Mutating a minibinder against a bacterial mRNA interferase

The target, a bacterial mRNA interferase or one domain of it: MSLARGTVVLVDLEPTRGHEQQGTRPCVVVSDAAVNSNQRFPLIAVVPVTGTPAPGALYPALAPGASGLSKPSTALVDQVRSIDKQRIRRRYGQVSAAELEAIDNGLCLYLGLDPDP

The starting design, a 69-residue minibinder: MNRKEIRAFKAIARQHAKAGSPGERALVIEHMLRYLRKHKASRRQLRIARQIERTTSKARIERLLERFR

Folding the sequences together gives this model.
């Protein structure tokens, strides 16, 4: 299955520990499309989404609608994690280009990487 | 700094206005300074960056970034 960066997917995140997001949750795909489509790579990187507002540089706001999200939501960039593609339960739509850019800027901040101009 | 580097710096600096905690602000400031050192920012560019560091106002940050050349 080919998944673009910015695609919202429903992911089974159990088992979890500590302050990690639990249960089946929407997540934004952030790994490169070449990784996502390559059958030799079973894992993808995702950013979990929550409905709890907590705005910040690491917590971009995500609008409902075209993304498939049902309500205003927040990306939790500091909870970026690798998941097996088999944990994907459903595929929704896409976050906006501006929202993906905000997630990318948050990832750059969190990981100490420079933004692409 | 060339045009692409200036655009990247501005993306980093705009995170300062979005920071929701002193911890996030500290991360952004460190990222800004590291980027400026890596790309050999001018004395004028460093002065503007220090002014950005001192404010949380989005409007003031944007005005300062307009002067960042």
């Amino acid at each position: 299955m080919s998944l673009a960066r910015g695609t919202v997917v429903l992911v089974d995140l159990e088992p979890t520990r500590g302050h990690e997001q639990q249960g089946t949750r929407p997540c934004v795909v952030v790994s490169d499309a070449a990784v996502n489509s390559n059958q030799r790579f079973p894992l993808i990187a995702v950013v979990p989404v929550t409905g709890t507002p907590a705005p910040g540089a690491l917590y971009p706001a995500l609008a409902p609608g075209a993304s498939g999200l049902s309500k205003p939501s927040t990306a939790l960039v500091d909870q970026v994690r690798s998941i097996d593609k088999q944990r994907i339960r459903r595929r929704y739509g896409q976050v906006s280009a501006a929202e993906l850019e905000a997630i990318d800027n948050g990832l750059c901040l969190y990981l100490g990487l420079d933004p692409d101009p | 700094m060339n045009r692409k580097e200036i655009r990247a710096f501005k993306a980093i600096a705009r995170q300062h206005a979005k920071a929701g905690s002193p911890g996030e602000r500290a991360l952004v400031i460190e990222h800004m300074l590291r980027y400026l050192r890596k790309h050999k920012a001018s004395r004028r560019q460093l002065r503007i960056a220090r002014q950005i560091e001192r404010t949380t106002s989005k409007a003031r940050i944007e005005r300062l970034l307009e002067r960042f050349r």

The site comprised a target helix bearing N105 and L109, flanked by the P55 to Y59 loop and the G112 to P117 tail. The binder met it with its first two helices. All structures and outcomes here were predictions, with no binding measurements behind them. Each variant was built on the current lead, the best design up to that point.

1. Y to F at position 35 was worth a look, because it improved predicted binding. On binder helix 2, the tyrosine had rested against target D114, and the phenylalanine did the same, so the hydroxyl appeared dispensable. Binder H31 lost its hydrogen bond to D114, and the contacts offered no clear reason for the gain. F35 was carried forward.

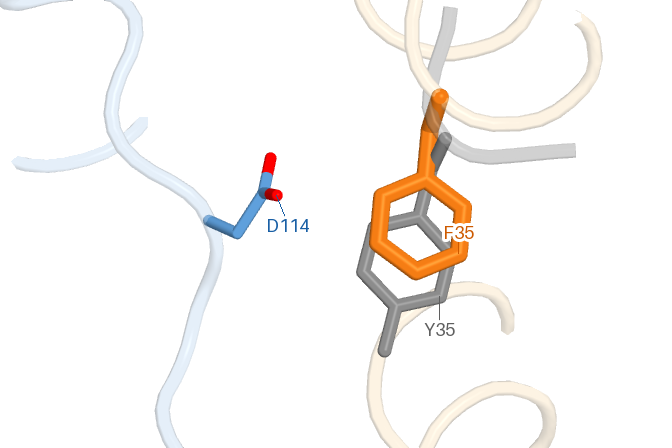
Y to F at position 35 beside target D114, with the old side chain gray, the new one orange and the target residue blue. These views use one predicted model apiece and draw its polar contacts as dashes; the discussion ignores those that don't recur across predictions.

2. Within the binder, changing A to K at position 11 increased the computed affinity. The alanine, on helix 1, had only leaned on target P115. The lysine kept that contact, formed a salt bridge with target E101 and hydrogen-bonded to the backbone of target D116 and P117. A long, positive side chain probably suited this acidic corner because it could reach both the helix and the tail. This variant became the current lead.

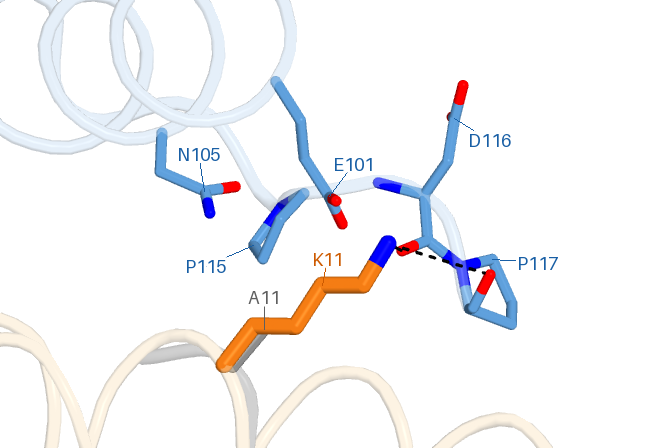
A to K at position 11, with target E101, N105, P115, D116 and P117.

3. With E to Q at position 24 and K to H at position 38, the modelled grip loosened drastically. Binder E24 had lain along target G56 to Y59, hydrogen-bonding to the backbone of A57 and L58, while binder K38, farther along helix 2, had formed a salt bridge with target D114. The variant could not be placed reliably on the target. A carboxylate generally holds backbone NH groups better than an amide does, and histidine is mostly uncharged, so either mutation could have been responsible. Neither was kept.

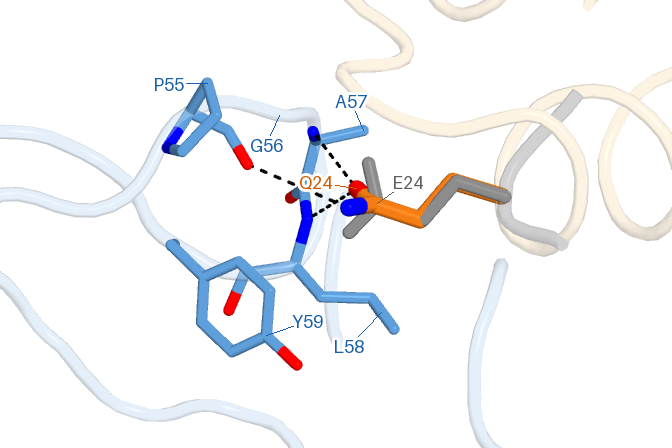
E to Q at position 24, with target P55, G56, A57, L58 and Y59.

4. K to F at position 11 with Q to V at position 15 deserved attention, because the pair severely impaired predicted binding. In the current lead, K11 had linked target E101 to the tail, and Q15 had touched target A57 and N105, hydrogen-bonding to the backbone of the latter. No trustworthy arrangement of the complex emerged. Neither new side chain could supply those polar bonds, a likely cause, although the two effects could not be separated. The lead stood.

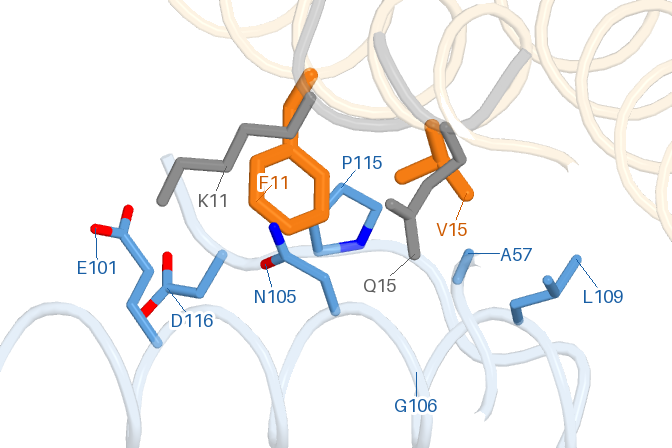
K to F at position 11 and Q to V at position 15, with target A57, E101, N105, G106, L109, P115 and D116.

5. Changing R to A at position 7 and A to G at position 19 decreased the binder's expected affinity. A7 still met target P117, as the arginine had, while loop position 19 went from grazing target A57 to grazing G56. Binder K18 likewise switched its backbone hydrogen bond from A57 to G56, and binder E24 stopped packing against A57, although Q15 gained target L109. A more flexible loop or the loss of a positive charge near the acidic tail might have accounted for the decline. Both mutations were dropped.

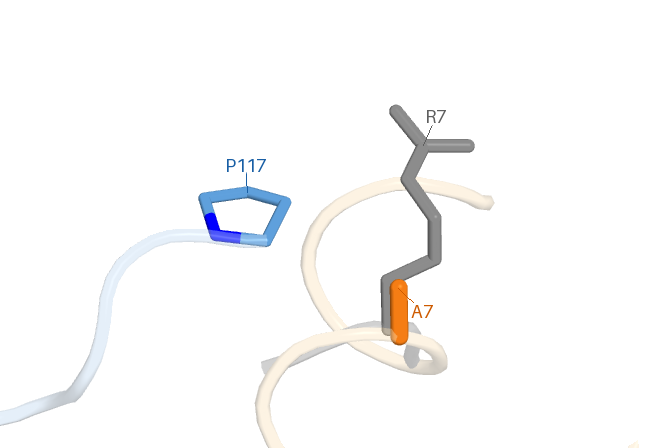
R to A at position 7, with target P117.

6. With K to V at position 18, the predicted grip neither tightened nor loosened appreciably. Both residues, on binder helix 1, sat against target A57 and shared a main-chain hydrogen bond with it, which suggested that the lysine's charge was unnecessary. Nearby, binder Q15 traded target A57 for L109. The current lead retained its lysine.

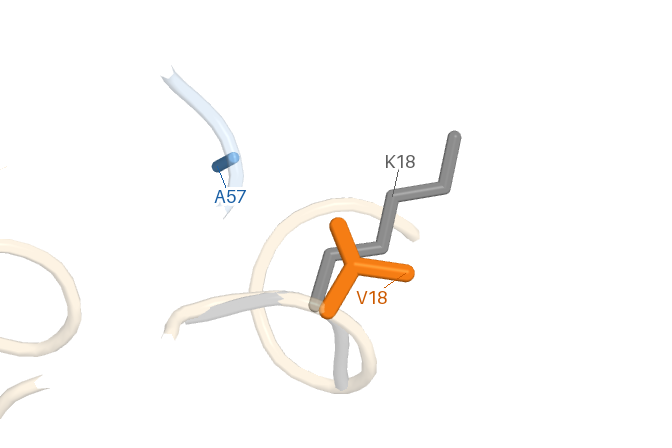
K to V at position 18, with target A57.

7. K to R at position 4 with H to Y at position 39 merited a look, because the pair improved modelled binding. R4 lay against target P117, as the lysine had. On helix 2, H39 had only brushed target D114, whereas Y39 packed against it and made a hydrogen bond, plausibly because tyrosine carries its donor farther out. Binder A8 also gained target P115, and binder H31 gained target C108. The tyrosine made the more visible difference, but neither mutation was tried alone, so the credit could not be assigned. Both entered the current lead.

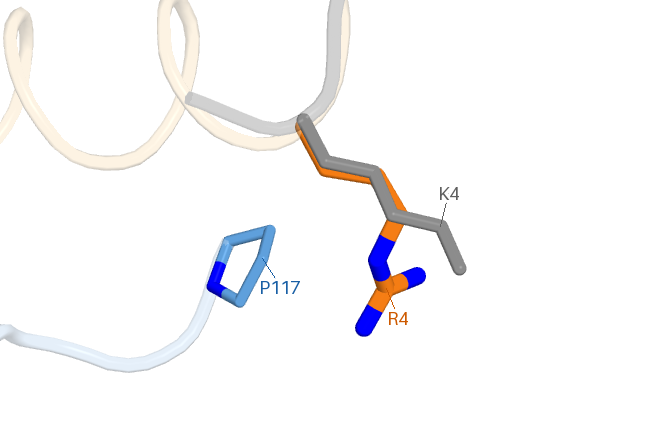
K to R at position 4, with target P117.

8. Within the binder, G to I at position 20 lowered the predicted affinity. The glycine, in the loop between helices 1 and 2, had skimmed target P55, G56 and A57, while the isoleucine settled against P55. That firmer contact did not pay, perhaps because a bulky, branched residue restricted a turn that glycine made easily. G20 stayed.

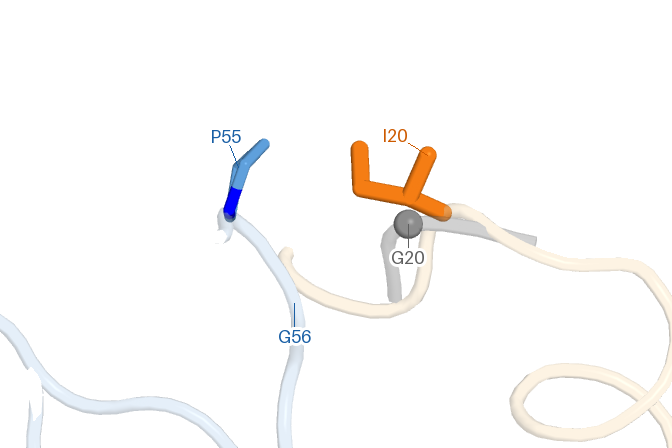
G to I at position 20, with target P55 and G56.

9. The computed grip of the variant carrying E to R at position 24 and K to D at position 38 loosened sharply. Its position on the target was too uncertain for new contacts to be read. Arginine could not accept hydrogen bonds from the backbone of target A57 and L58 as glutamate could, and aspartate would have faced target D114 with a like charge in place of a salt bridge. Either reversal might have sufficed, since these positions were again changed together. The variant was set aside.

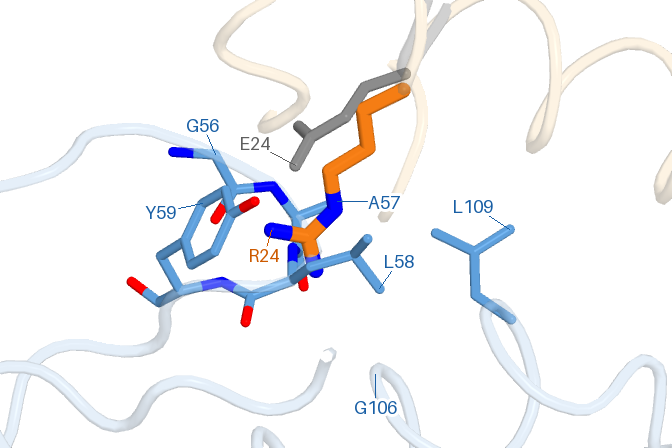
E to R at position 24, with the variant laid onto the earlier design's pose beside target G56, A57, L58, Y59, G106 and L109.

10. E to A at position 30 with H to Q at position 31 was of interest, because it greatly impaired predicted binding. Position 30 had no lasting contact with the target before or after. H31 had nestled against target C108 and L109 and hydrogen-bonded to the backbone of L113, but Q31 kept only L109. The binder shifted: its E5 and A8 met target P117 and its R34 paired with target D114, while its R7 left P117 and its A8 and K11 came off target P115. Losing the histidine ring seemed the likelier cause, though a contribution from position 30 could not be excluded. Neither mutation was retained.

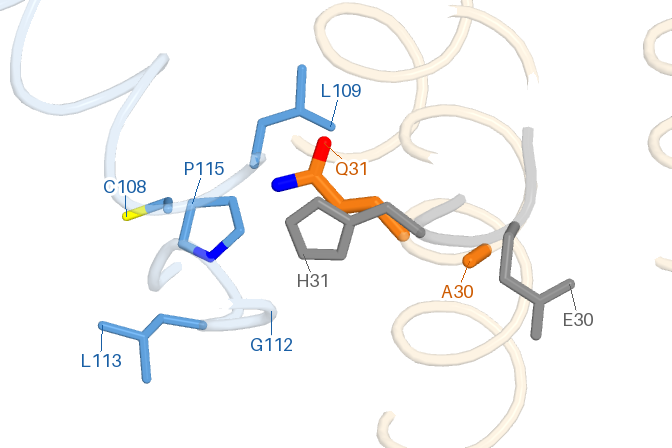
H to Q at position 31 and E to A at position 30, with target C108, L109, G112, L113 and P115.

11. Changing E to A at position 66 left the binder's computed affinity essentially unaltered. This position lay on helix 4, where neither residue engaged the target consistently, so there was presumably little to gain or lose. The current lead was unchanged.

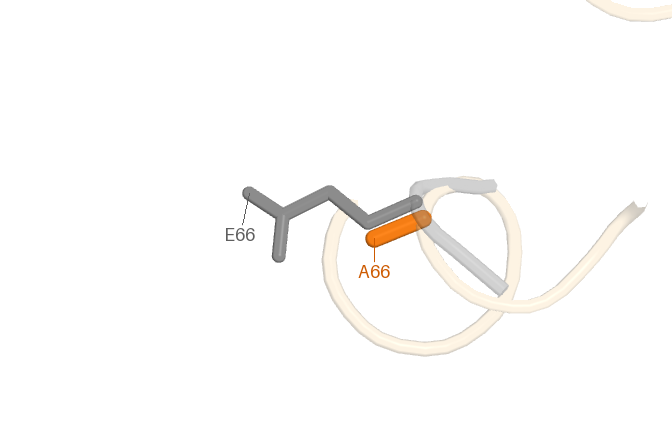
E to A at position 66, with no target residue near enough to draw.

12. With I to R at position 12, the modelled grip became far looser. The isoleucine, on helix 1, had rested on target P115. The arginine kept P115, reached target L109 and hydrogen-bonded to the backbone of target L113, and binder A8, H31 and F35 gained contacts too. However, binder K11 lost its bond to the backbone of target P117, and binder K18 let go of target A57 altogether. Fitting a long, charged side chain against this nonpolar patch probably cost more than the new contacts returned. I12 remained.

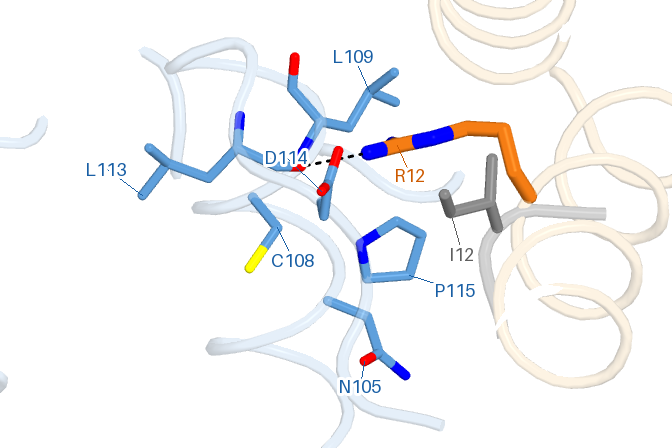
I to R at position 12, with target N105, C108, L109, L113, D114 and P115.

13. S to D at position 57 was worth noting, because it hardly moved predicted binding. Neither serine nor aspartate in this binder loop made a persistent contact with the target, and the added charge was apparently too remote to matter. It was not carried forward.

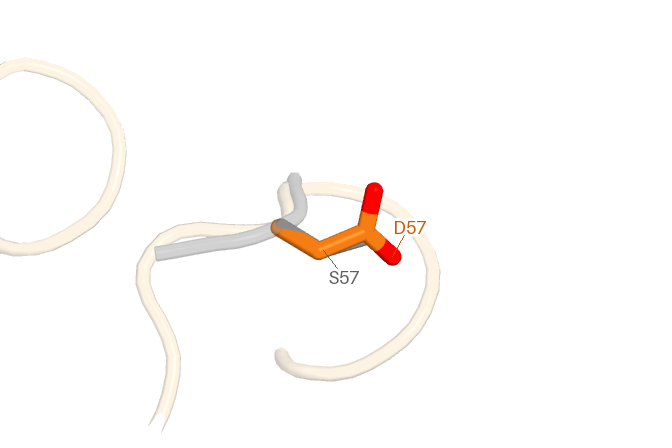
S to D at binder position 57, with no target residue near enough to draw.

14. K to V at position 18, now in a binder containing R4 and Y39, again left the expected affinity about the same. Valine preserved the packing and the main-chain hydrogen bond with target A57, and binder Q15 once more exchanged A57 for target L109. The tolerance for valine thus held in both backgrounds, and the current lead kept K18.

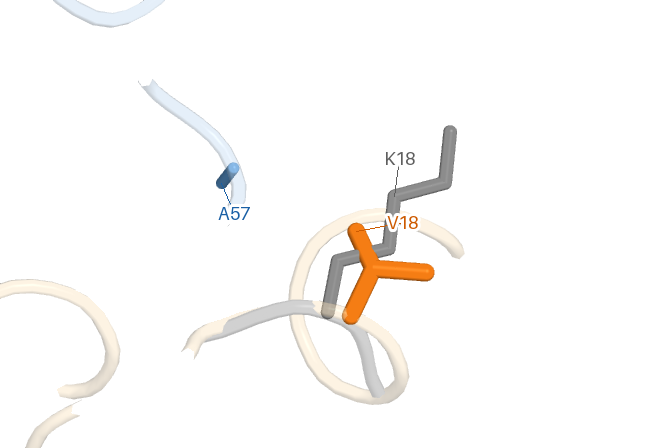
K to V at position 18, beside target A57.

15. With R to E at position 34, the predicted grip loosened. The arginine, on helix 2, had made only glancing contact with target G112, and the glutamate made none that lasted. So small a loss explained little. Charge was a more plausible reason, since the mutation put an acid near a target tail already carrying D114 and D116. R34 was kept.

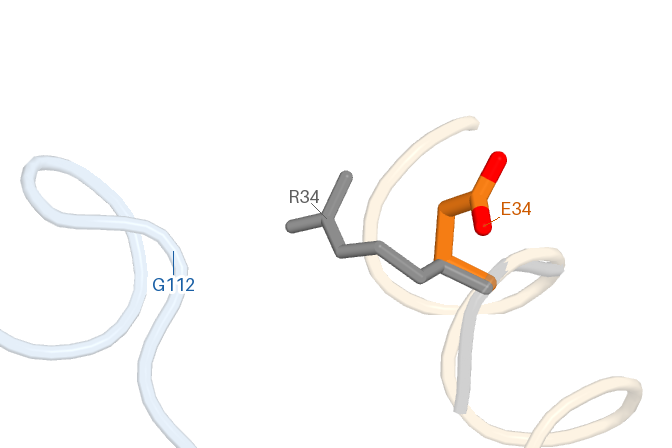
R to E at position 34, with target G112.

16. K to H at position 18 deserved a look, because it impaired computed binding. Like lysine and valine, histidine lay against target A57 and made the main-chain hydrogen bond. Loss of charge was an unlikely cause, as valine had been tolerated, and the contacts did not explain the difference. The lead stayed as it was.

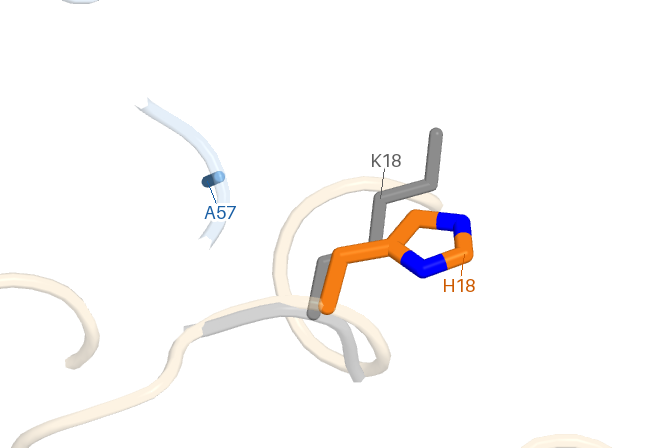
K to H at position 18, with target A57.

17. Within the binder, R to I at position 4 decreased the modelled affinity. Isoleucine still touched target P117, but binder A8 lost its contact with target P115. Lysine and arginine had both served here, so a long, positive side chain may have suited the acidic tail better than a short, branched one. The mutation was discarded.

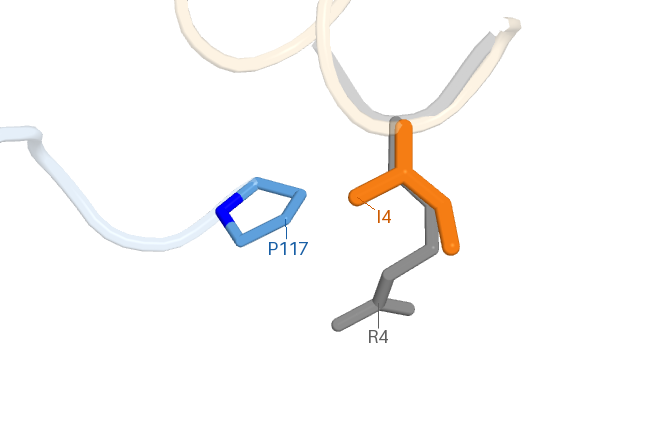
R to I at position 4, with target P117.

The best design overall was variant 7, which was predicted to bind far better than the start and had a confidently modelled interface. It carried K to R at position 4, A to K at position 11, Y to F at position 35 and H to Y at position 39.

Its sequence: MNRREIRAFKKIARQHAKAGSPGERALVIEHMLRFLRKYKASRRQLRIARQIERTTSKARIERLLERFR

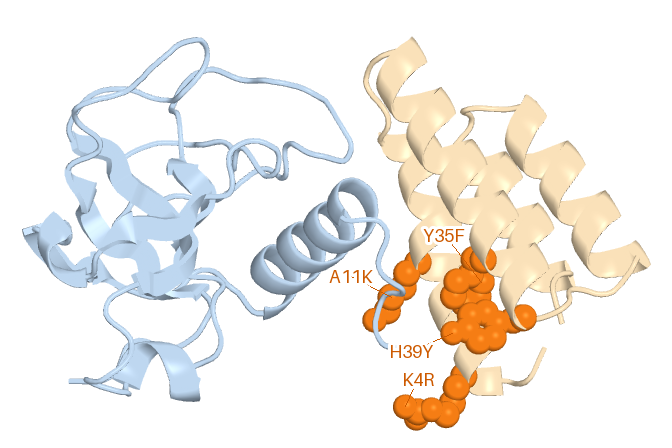
The whole final complex, with the target pale blue, the binder pale orange and the side chains that differ from the start as orange spheres.

For this target, the predictions favored a binder with nonpolar contacts in the middle and positive or hydrogen-bonding side chains around the acidic tail. On binder helix 1, that meant lysine at 11 to join target E101 to the tail backbone, a hydrophobic residue at 12 against target P115, and arginine at 4 beside target P117. On helix 2, it meant L27 and V28 over target L109, phenylalanine at 35 against target D114, and arginine at 34. With less certainty, because they were changed only in pairs, the predictions also favored binder R7 by target P117, Q15 by N105, E24 on the backbone of A57 and L58, H31 between the target's helix and tail, and K38 and Y39 on D114.

The same predictions argued against arginine at binder position 12, isoleucine at 4 or in place of G20, histidine at 18, acidic residues facing the tail, and replacing E24 with K38, or K11 with Q15, as pairs. Valine at 18 and the mutations at 57 and 66 made little difference. Added contacts alone were a poor guide, and the favored designs kept their modelled hold on both the target's loop and its tail.